Side-chain swaps in a minibinder against a SiaC family protein

The target is a SiaC family regulatory phosphoprotein domain-containing protein from Cytophagales.

Target sequence: MNDLSIKGYACSPTVYFNDQTGELTLDGEYYQEYDVAFFKPVYDWLDGYLRKKGRKITVNLKLSHLNSSARRRIDQILECLQDYHTSHKGKVMVKWFYFDTDTKEEGIELAETFNNLPIHVLPV

Starting binder: MTNEEVEALPPEFREFFRSQLIRRAQILDQERKNNPGMSREEMFRRYKQAYRAVEEALERRMREAAQ

Modelled complex:
């Protein structure tokens, strides 16, 4: 399968998922309403990628200004990654990057929610 | 509107809603490029206003189709 590359807008993040390295990056604000067209290719790529066992995956999340719909989308991604990791199909590490108090607190909350997934909350 | 509510619309109204949201997001992105000093908070406020306007336009179009 090929890399996934989506150029972001003001209200939706830039996405780059590298098939060869296992580095998966989402970067930007994410408050777009009715984001089905944006999110479907992201999740479909990930679902396909996780069908193969033995992958080493690093997820880089540089996200801010998440509305409730966007947060559910991030939860969907992390749920399937956590299942992949805890079932020993492969190895996953998540890096959440913060640049202010709000983004730091959001990263801490994610790490508490997905406590079976290694999530590191890091300064930019 | 929730994603489920939008997915339940008749196809012509769902496509109208989707296309209008995309158009508004593209316009907003161009406005940011033209005004690089605009804050993220102002961008968010403008997006929320545009989103409400698209919802109102959808309601009006559906009402007109029912006549």
């Amino acid at each position: 399968m090929n890399d996934l590359s989506i150029k972001g807008y003001a209200c939706s993040p830039t996405v780059y998922f590298n098939d060869q390295t296992g580095e998966l990056t989402l970067d930007g604000e994410y408050y777009q309403e009715y984001d089905v067209a944006f999110f479907k290719p992201v999740y479909d790529w990930l679902d396909g990628y996780l069908r193969k066992k033995g992958r080493k995956i690093t997820v880089n999340l540089k996200l801010s200004h998440l509305n409730s719909s966007a947060r559910r989308r991030i939860d969907q991604i992390l749920e399937c990654l956590q299942d992949y990791h805890t079932s020993h199909k492969g190895k996953v590490m998540v890096k959440w990057f913060y640049f202010d108090t709000d983004t730091k607190e959001e990263g801490i909350e994610l790490a508490e929610t997905f406590n079976n997934l290694p999530i590191h909350v890091l300064p930019v | 509107m929730t994603n489920e509510e939008v997915e339940a619309l008749p196809p012509e109204f769902r496509e109208f809603f989707r296309s209008q949201l995309i158009r508004r997001a593209q316009i907003l992105d161009q406005e940011r490029k033209n005004n690089p000093g605009m804050s993220r908070e102002e961008m968010f406020r403008r997006y929320k206003q545009a989103y409400r306007a698209v919802e109102e336009a959808l309601e009006r179009r559906m009402r007109e189709a029912a006549q």

All structures and effects on binding here are computed predictions, not measurements.

Variant 1. The binder gets A25→N in helix 2, plus F44→H and K48→M in helix 3. A25 grazes target C11, F44 rests on target Y31, and K48 has no lasting partner. By the score, the variant is far inferior to the starting design, which remains the parent sequence. It has no reliable placement on the target, so contacts cannot show which swap is responsible.

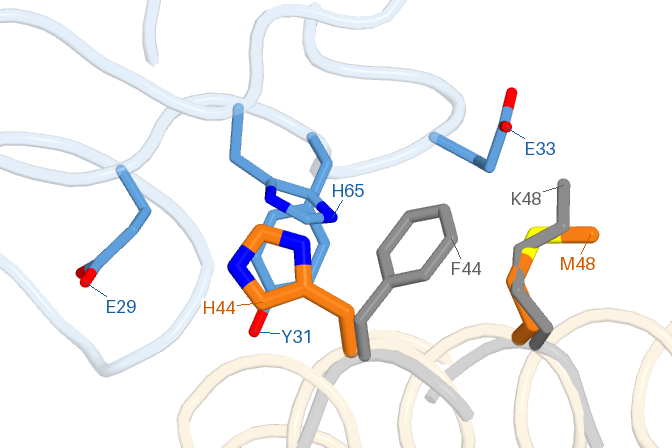
F44→H and K48→M near target Y31 and E33, with old side chains gray, new ones orange and target residues blue. The close-ups each come from a single predicted structure, whose polar contacts are dashed; the text counts only contacts that most of the models share.

Variant 2. F44→H and K48→M are tried with R18→E, in helix 2, where the arginine lies against target Y34. The result is superior by the score and becomes the parent sequence. E18 keeps that packing and adds a hydrogen bond to Y34, plausibly because a carboxylate is a good acceptor for tyrosine. H44 still rests on target Y31, and M48 reaches target E33. Binder R40 gains a hydrogen bond to target H65 and leaves F99. No swap is isolated, but H44 and M48 are evidently acceptable in this setting.

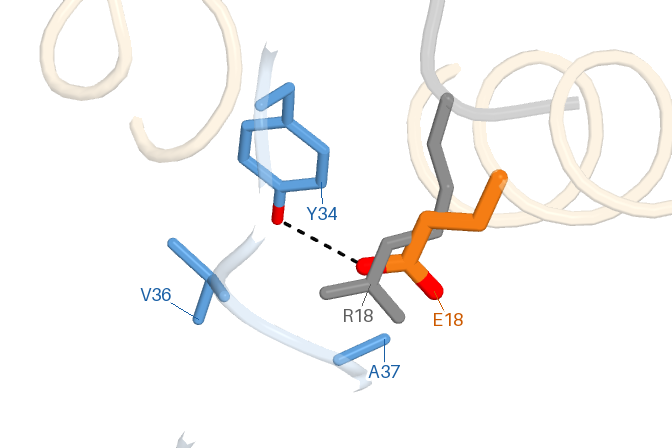
R18→E beside target Y34, V36 and A37.

Variant 3. N3→S and V6→Y alter helix 1, where N3 touches target Y34 and V36, and V6 touches Y34. Y47→W replaces a helix 3 residue that packs on target C11, Y31, Q32 and E33 and hydrogen-bonds to the E33 backbone. The score rates this far inferior, with no dependable bound pose. Tryptophan may fit poorly in tyrosine's closely surrounded spot, though either other swap could be the cause.

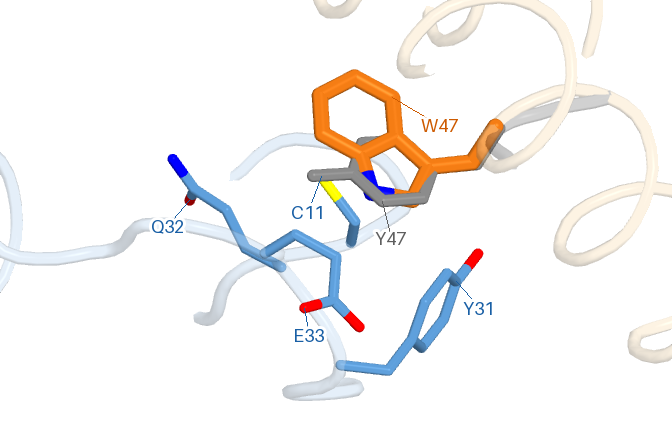
Y47→W among target C11, Y31, Q32 and E33.

Variant 4. N3→M is made alone, at the contact with target Y34 and V36. It proves far inferior by the score, and the binder's position becomes uncertain. Perhaps this spot suits asparagine's compact, polar amide better than a long, greasy chain.

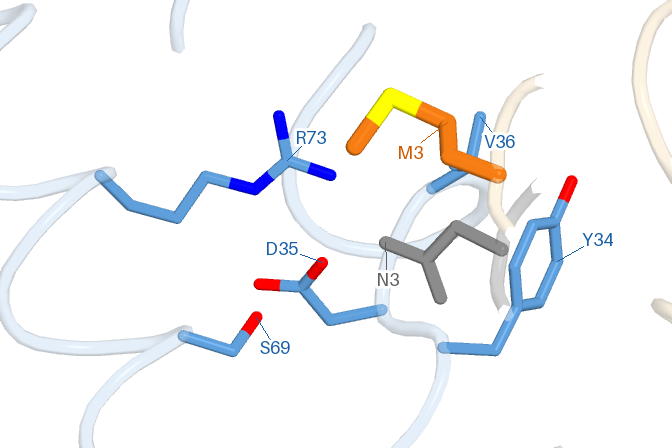
N3→M near target Y34, D35 and V36.

Variant 5. E18→D shortens the side chain that packs on and hydrogen-bonds to target Y34. The variant is far inferior by the score, and no convincing complex emerges. The charge is unchanged, so reach is the likely issue: aspartate may be too short to make both interactions.

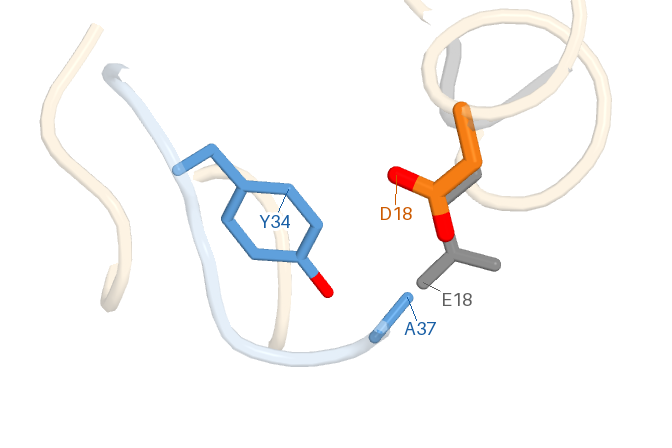
E18→D beside target Y34 and A37.

Variant 6. S19→A changes a helix 2 residue with no persistent target contact. By the score, it is about level with the parent sequence, which is kept. Alanine also stays clear of the target, probably explaining the indifference.

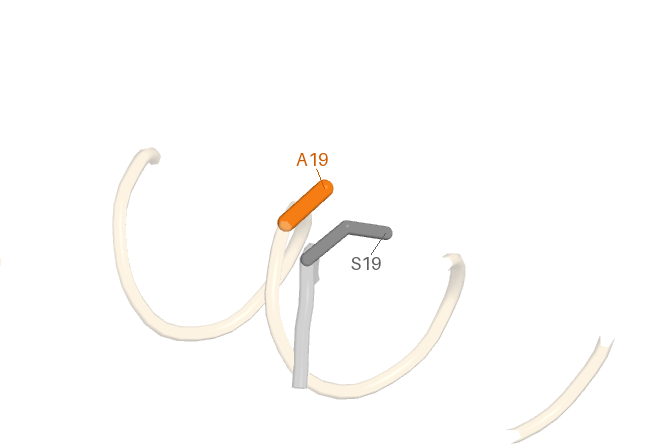
S19→A, with no target residue close enough to draw.

Variant 7. S19→A is combined with E7→I and A25→N. E7, in helix 1, packs on and hydrogen-bonds to target Y34, while A25 now sits against target Y9. This combination is far superior by the score and takes over as the parent sequence.

I7 only brushes target V36, and N25 stays on Y9. Binder M43 gains contact with target A10, while binder L28 loses it and binder Q26 loses a hydrogen bond to Y9. These shifts do not readily explain so large a gain. Since S19→A made little difference alone, the other swaps are likelier contributors; removing a negative charge near the target's acidic E33 and D35 might help. A25→N also appeared in variant 1, so that result did not rule it out.

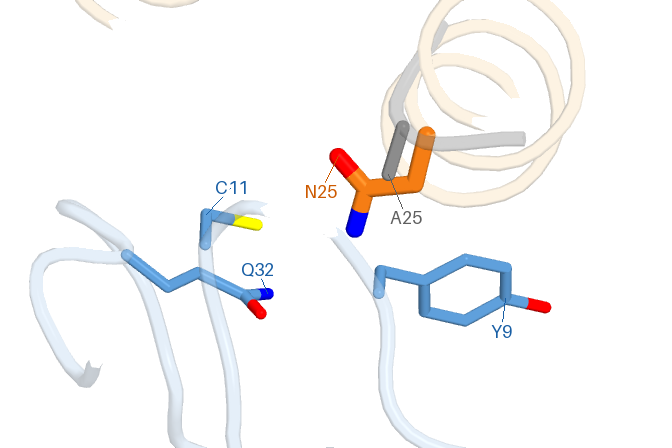
A25→N near target Y9, C11 and Q32.

Variant 8. The swaps are V6→P, R40→A and M43→F. V6 touches target Y34. In helix 3, R40 forms a salt bridge with target E29 and lies against H65, and M43 touches target A10. The score places the variant far below the parent sequence, without a trustworthy pose. Alanine cannot make the salt bridge and proline tends to disrupt helices, so there are several suspects.

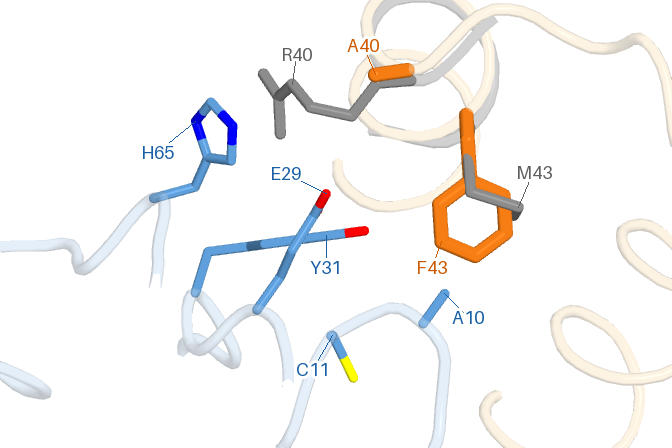
R40→A and M43→F near target A10, E29 and H65.

Variant 9. This one carries E18→L, D29→E and Y47→K. E18 bonds to target Y34 and touches A37, and D29 in helix 2 pairs with target K7 and packs on Y9. Y47 lies against target residues C11 and Y31 to E33. The outcome is far inferior by the score, with the docking unresolved. Losing both E18's hydrogen bond and Y47's broad ring could account for it.

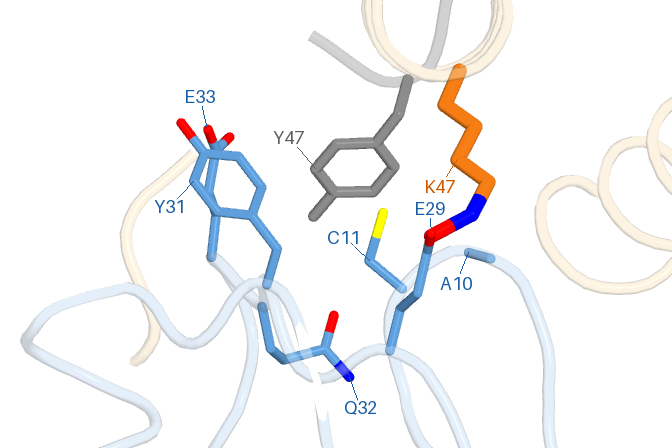
Y47→K among target C11, Y31, Q32 and E33.

Variant 10. I7→K replaces the isoleucine that lightly touches target V36. By the score, lysine is far inferior, and the binder finds no settled placement. A positive charge may be unwelcome beside hydrophobic V36, with target R73 also nearby.

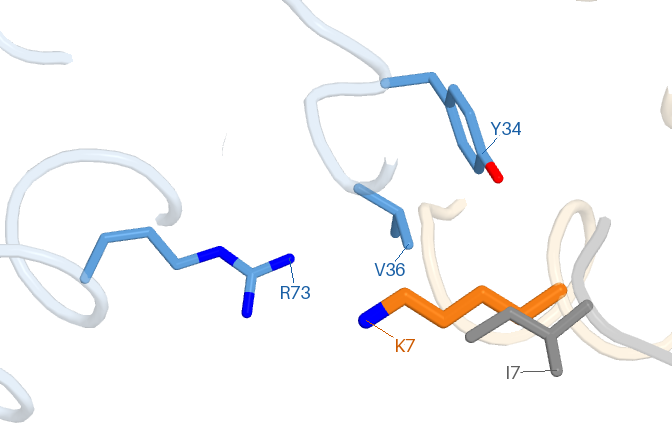
I7→K near target Y34, V36 and R73.

Variant 11. R14→Y, N25→V and R32→N all fall in helix 2, where the old residues graze target Y34, pack on Y9 and pack on A10, respectively. Together they are far inferior by the score and yield no credible pose. Valine's poor helix preference or asparagine's shorter reach toward A10 may contribute.

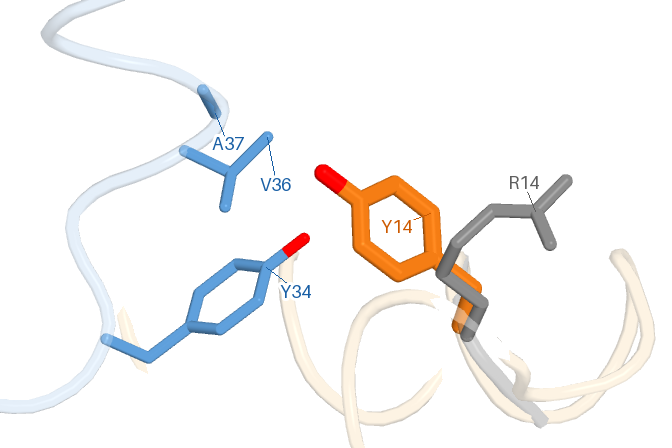
R14→Y near target Y34, V36 and A37.

Variant 12. V6→L and R14→Q change residues in contact with target Y34, and N25→L changes one on target Y9. The score marks this set as far inferior. With no reliable complex to inspect, the cause stays open, although it could involve the loss of a polar side chain at 25, as in variant 11.

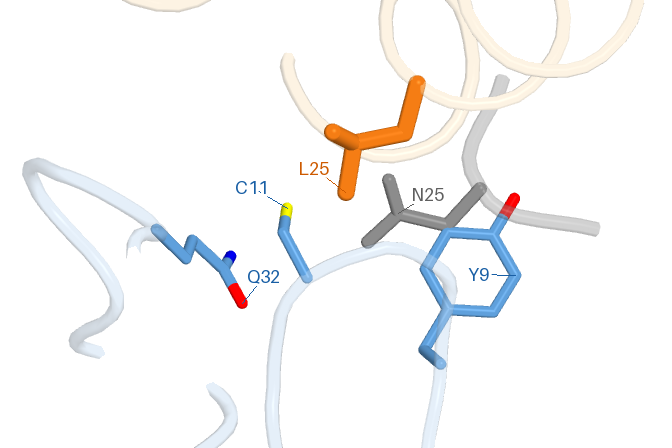
N25→L near target Y9, C11 and Q32.

Variant 13. I7→A trims the residue skimming target V36, and F17→W enlarges a helix 2 ring on target Y34. Y51→F removes the hydroxyl from a helix 3 ring on target E33 and Y34. The variant comes out far inferior by the score, its placement uncertain. Packing around Y34 may be sensitive even to exchanges among aromatics, but none is tested alone.

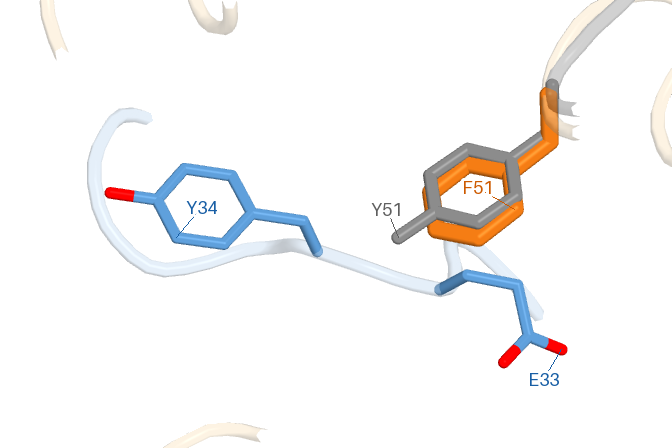
Y51→F beside target E33 and Y34.

Variant 14. L21→K, Q26→F and H44→R replace residues lying on target Y34, Y9 and Y31, respectively. By the score, the result is far inferior, and no clear binding mode appears. Putting charged, flexible chains where leucine and histidine meet tyrosine rings is one possible reason.

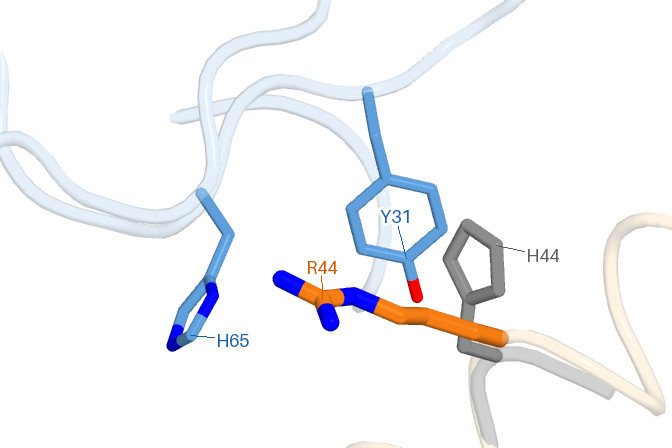
H44→R near target Y31 and H65.

Variant 15. I7→L, E18→K and R40→Q alter the light touch on target V36, the hydrogen bond to Y34 and the salt bridge to E29. This trio is far inferior by the score and lacks a dependable pose. Lysine cannot accept a hydrogen bond and glutamine cannot form a salt bridge, so either loss might matter.

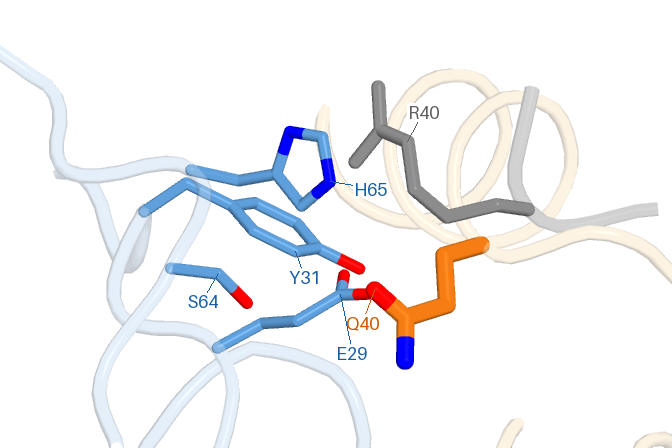
R40→Q near target E29, S64 and H65.

Variant 16. I22→L changes a helix 2 residue that has no regular contact with the target. Leucine is superior by the score and enters the parent sequence. L22 packs on target Y9, and binder N25 gains a hydrogen bond to target Q32. Leucine branches farther from the backbone than isoleucine, which probably helps it reach the ring.

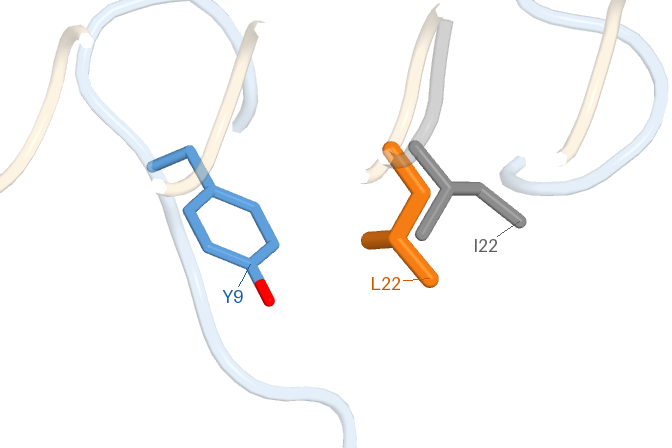
I22→L beside target Y9.

Variant 16 is the best design overall, far superior to the start by the score and with a confidently predicted interface. It carries E7→I, R18→E, S19→A, I22→L, A25→N, F44→H and K48→M.

Final binder: MTNEEVIALPPEFREFFEAQLLRRNQILDQERKNNPGMSREEMHRRYMQAYRAVEEALERRMREAAQ

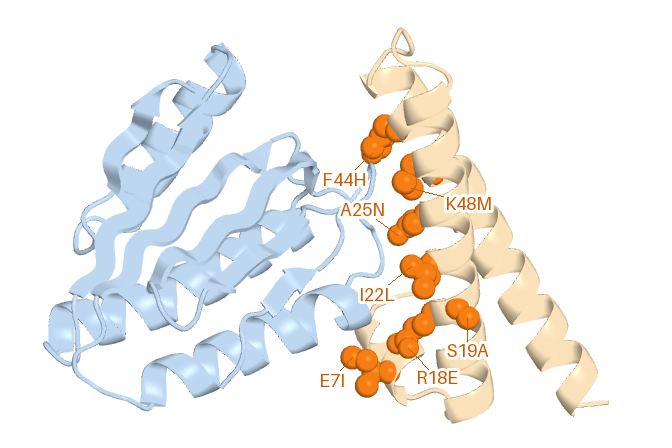
The final complex, with the target pale blue, the binder pale orange and side chains changed from the start as orange spheres.

The predictions favor a binder that covers the target's loop tyrosines. Target Y34 is met by hydrophobic and aromatic side chains (binder V6, F17, L21 and Y51) and a glutamate at 18 long enough to hydrogen-bond. Target Y9 takes leucine at 22 alongside polar N25, Q26 and D29, and target V36 takes binder N3 and I7.

On helix 3, the favored set is Y47 against target C11 and Y31 to E33, H44 on Y31, M48 on E33, and a positive R40 to pair with E29. Binder R32 and M43 cover target A10.

The clearest things to avoid are methionine at 3, lysine at 7 and aspartate at 18, each predicted to be very costly alone. Replacing R40 or Y47 also looks risky, though that evidence comes only from combined swaps.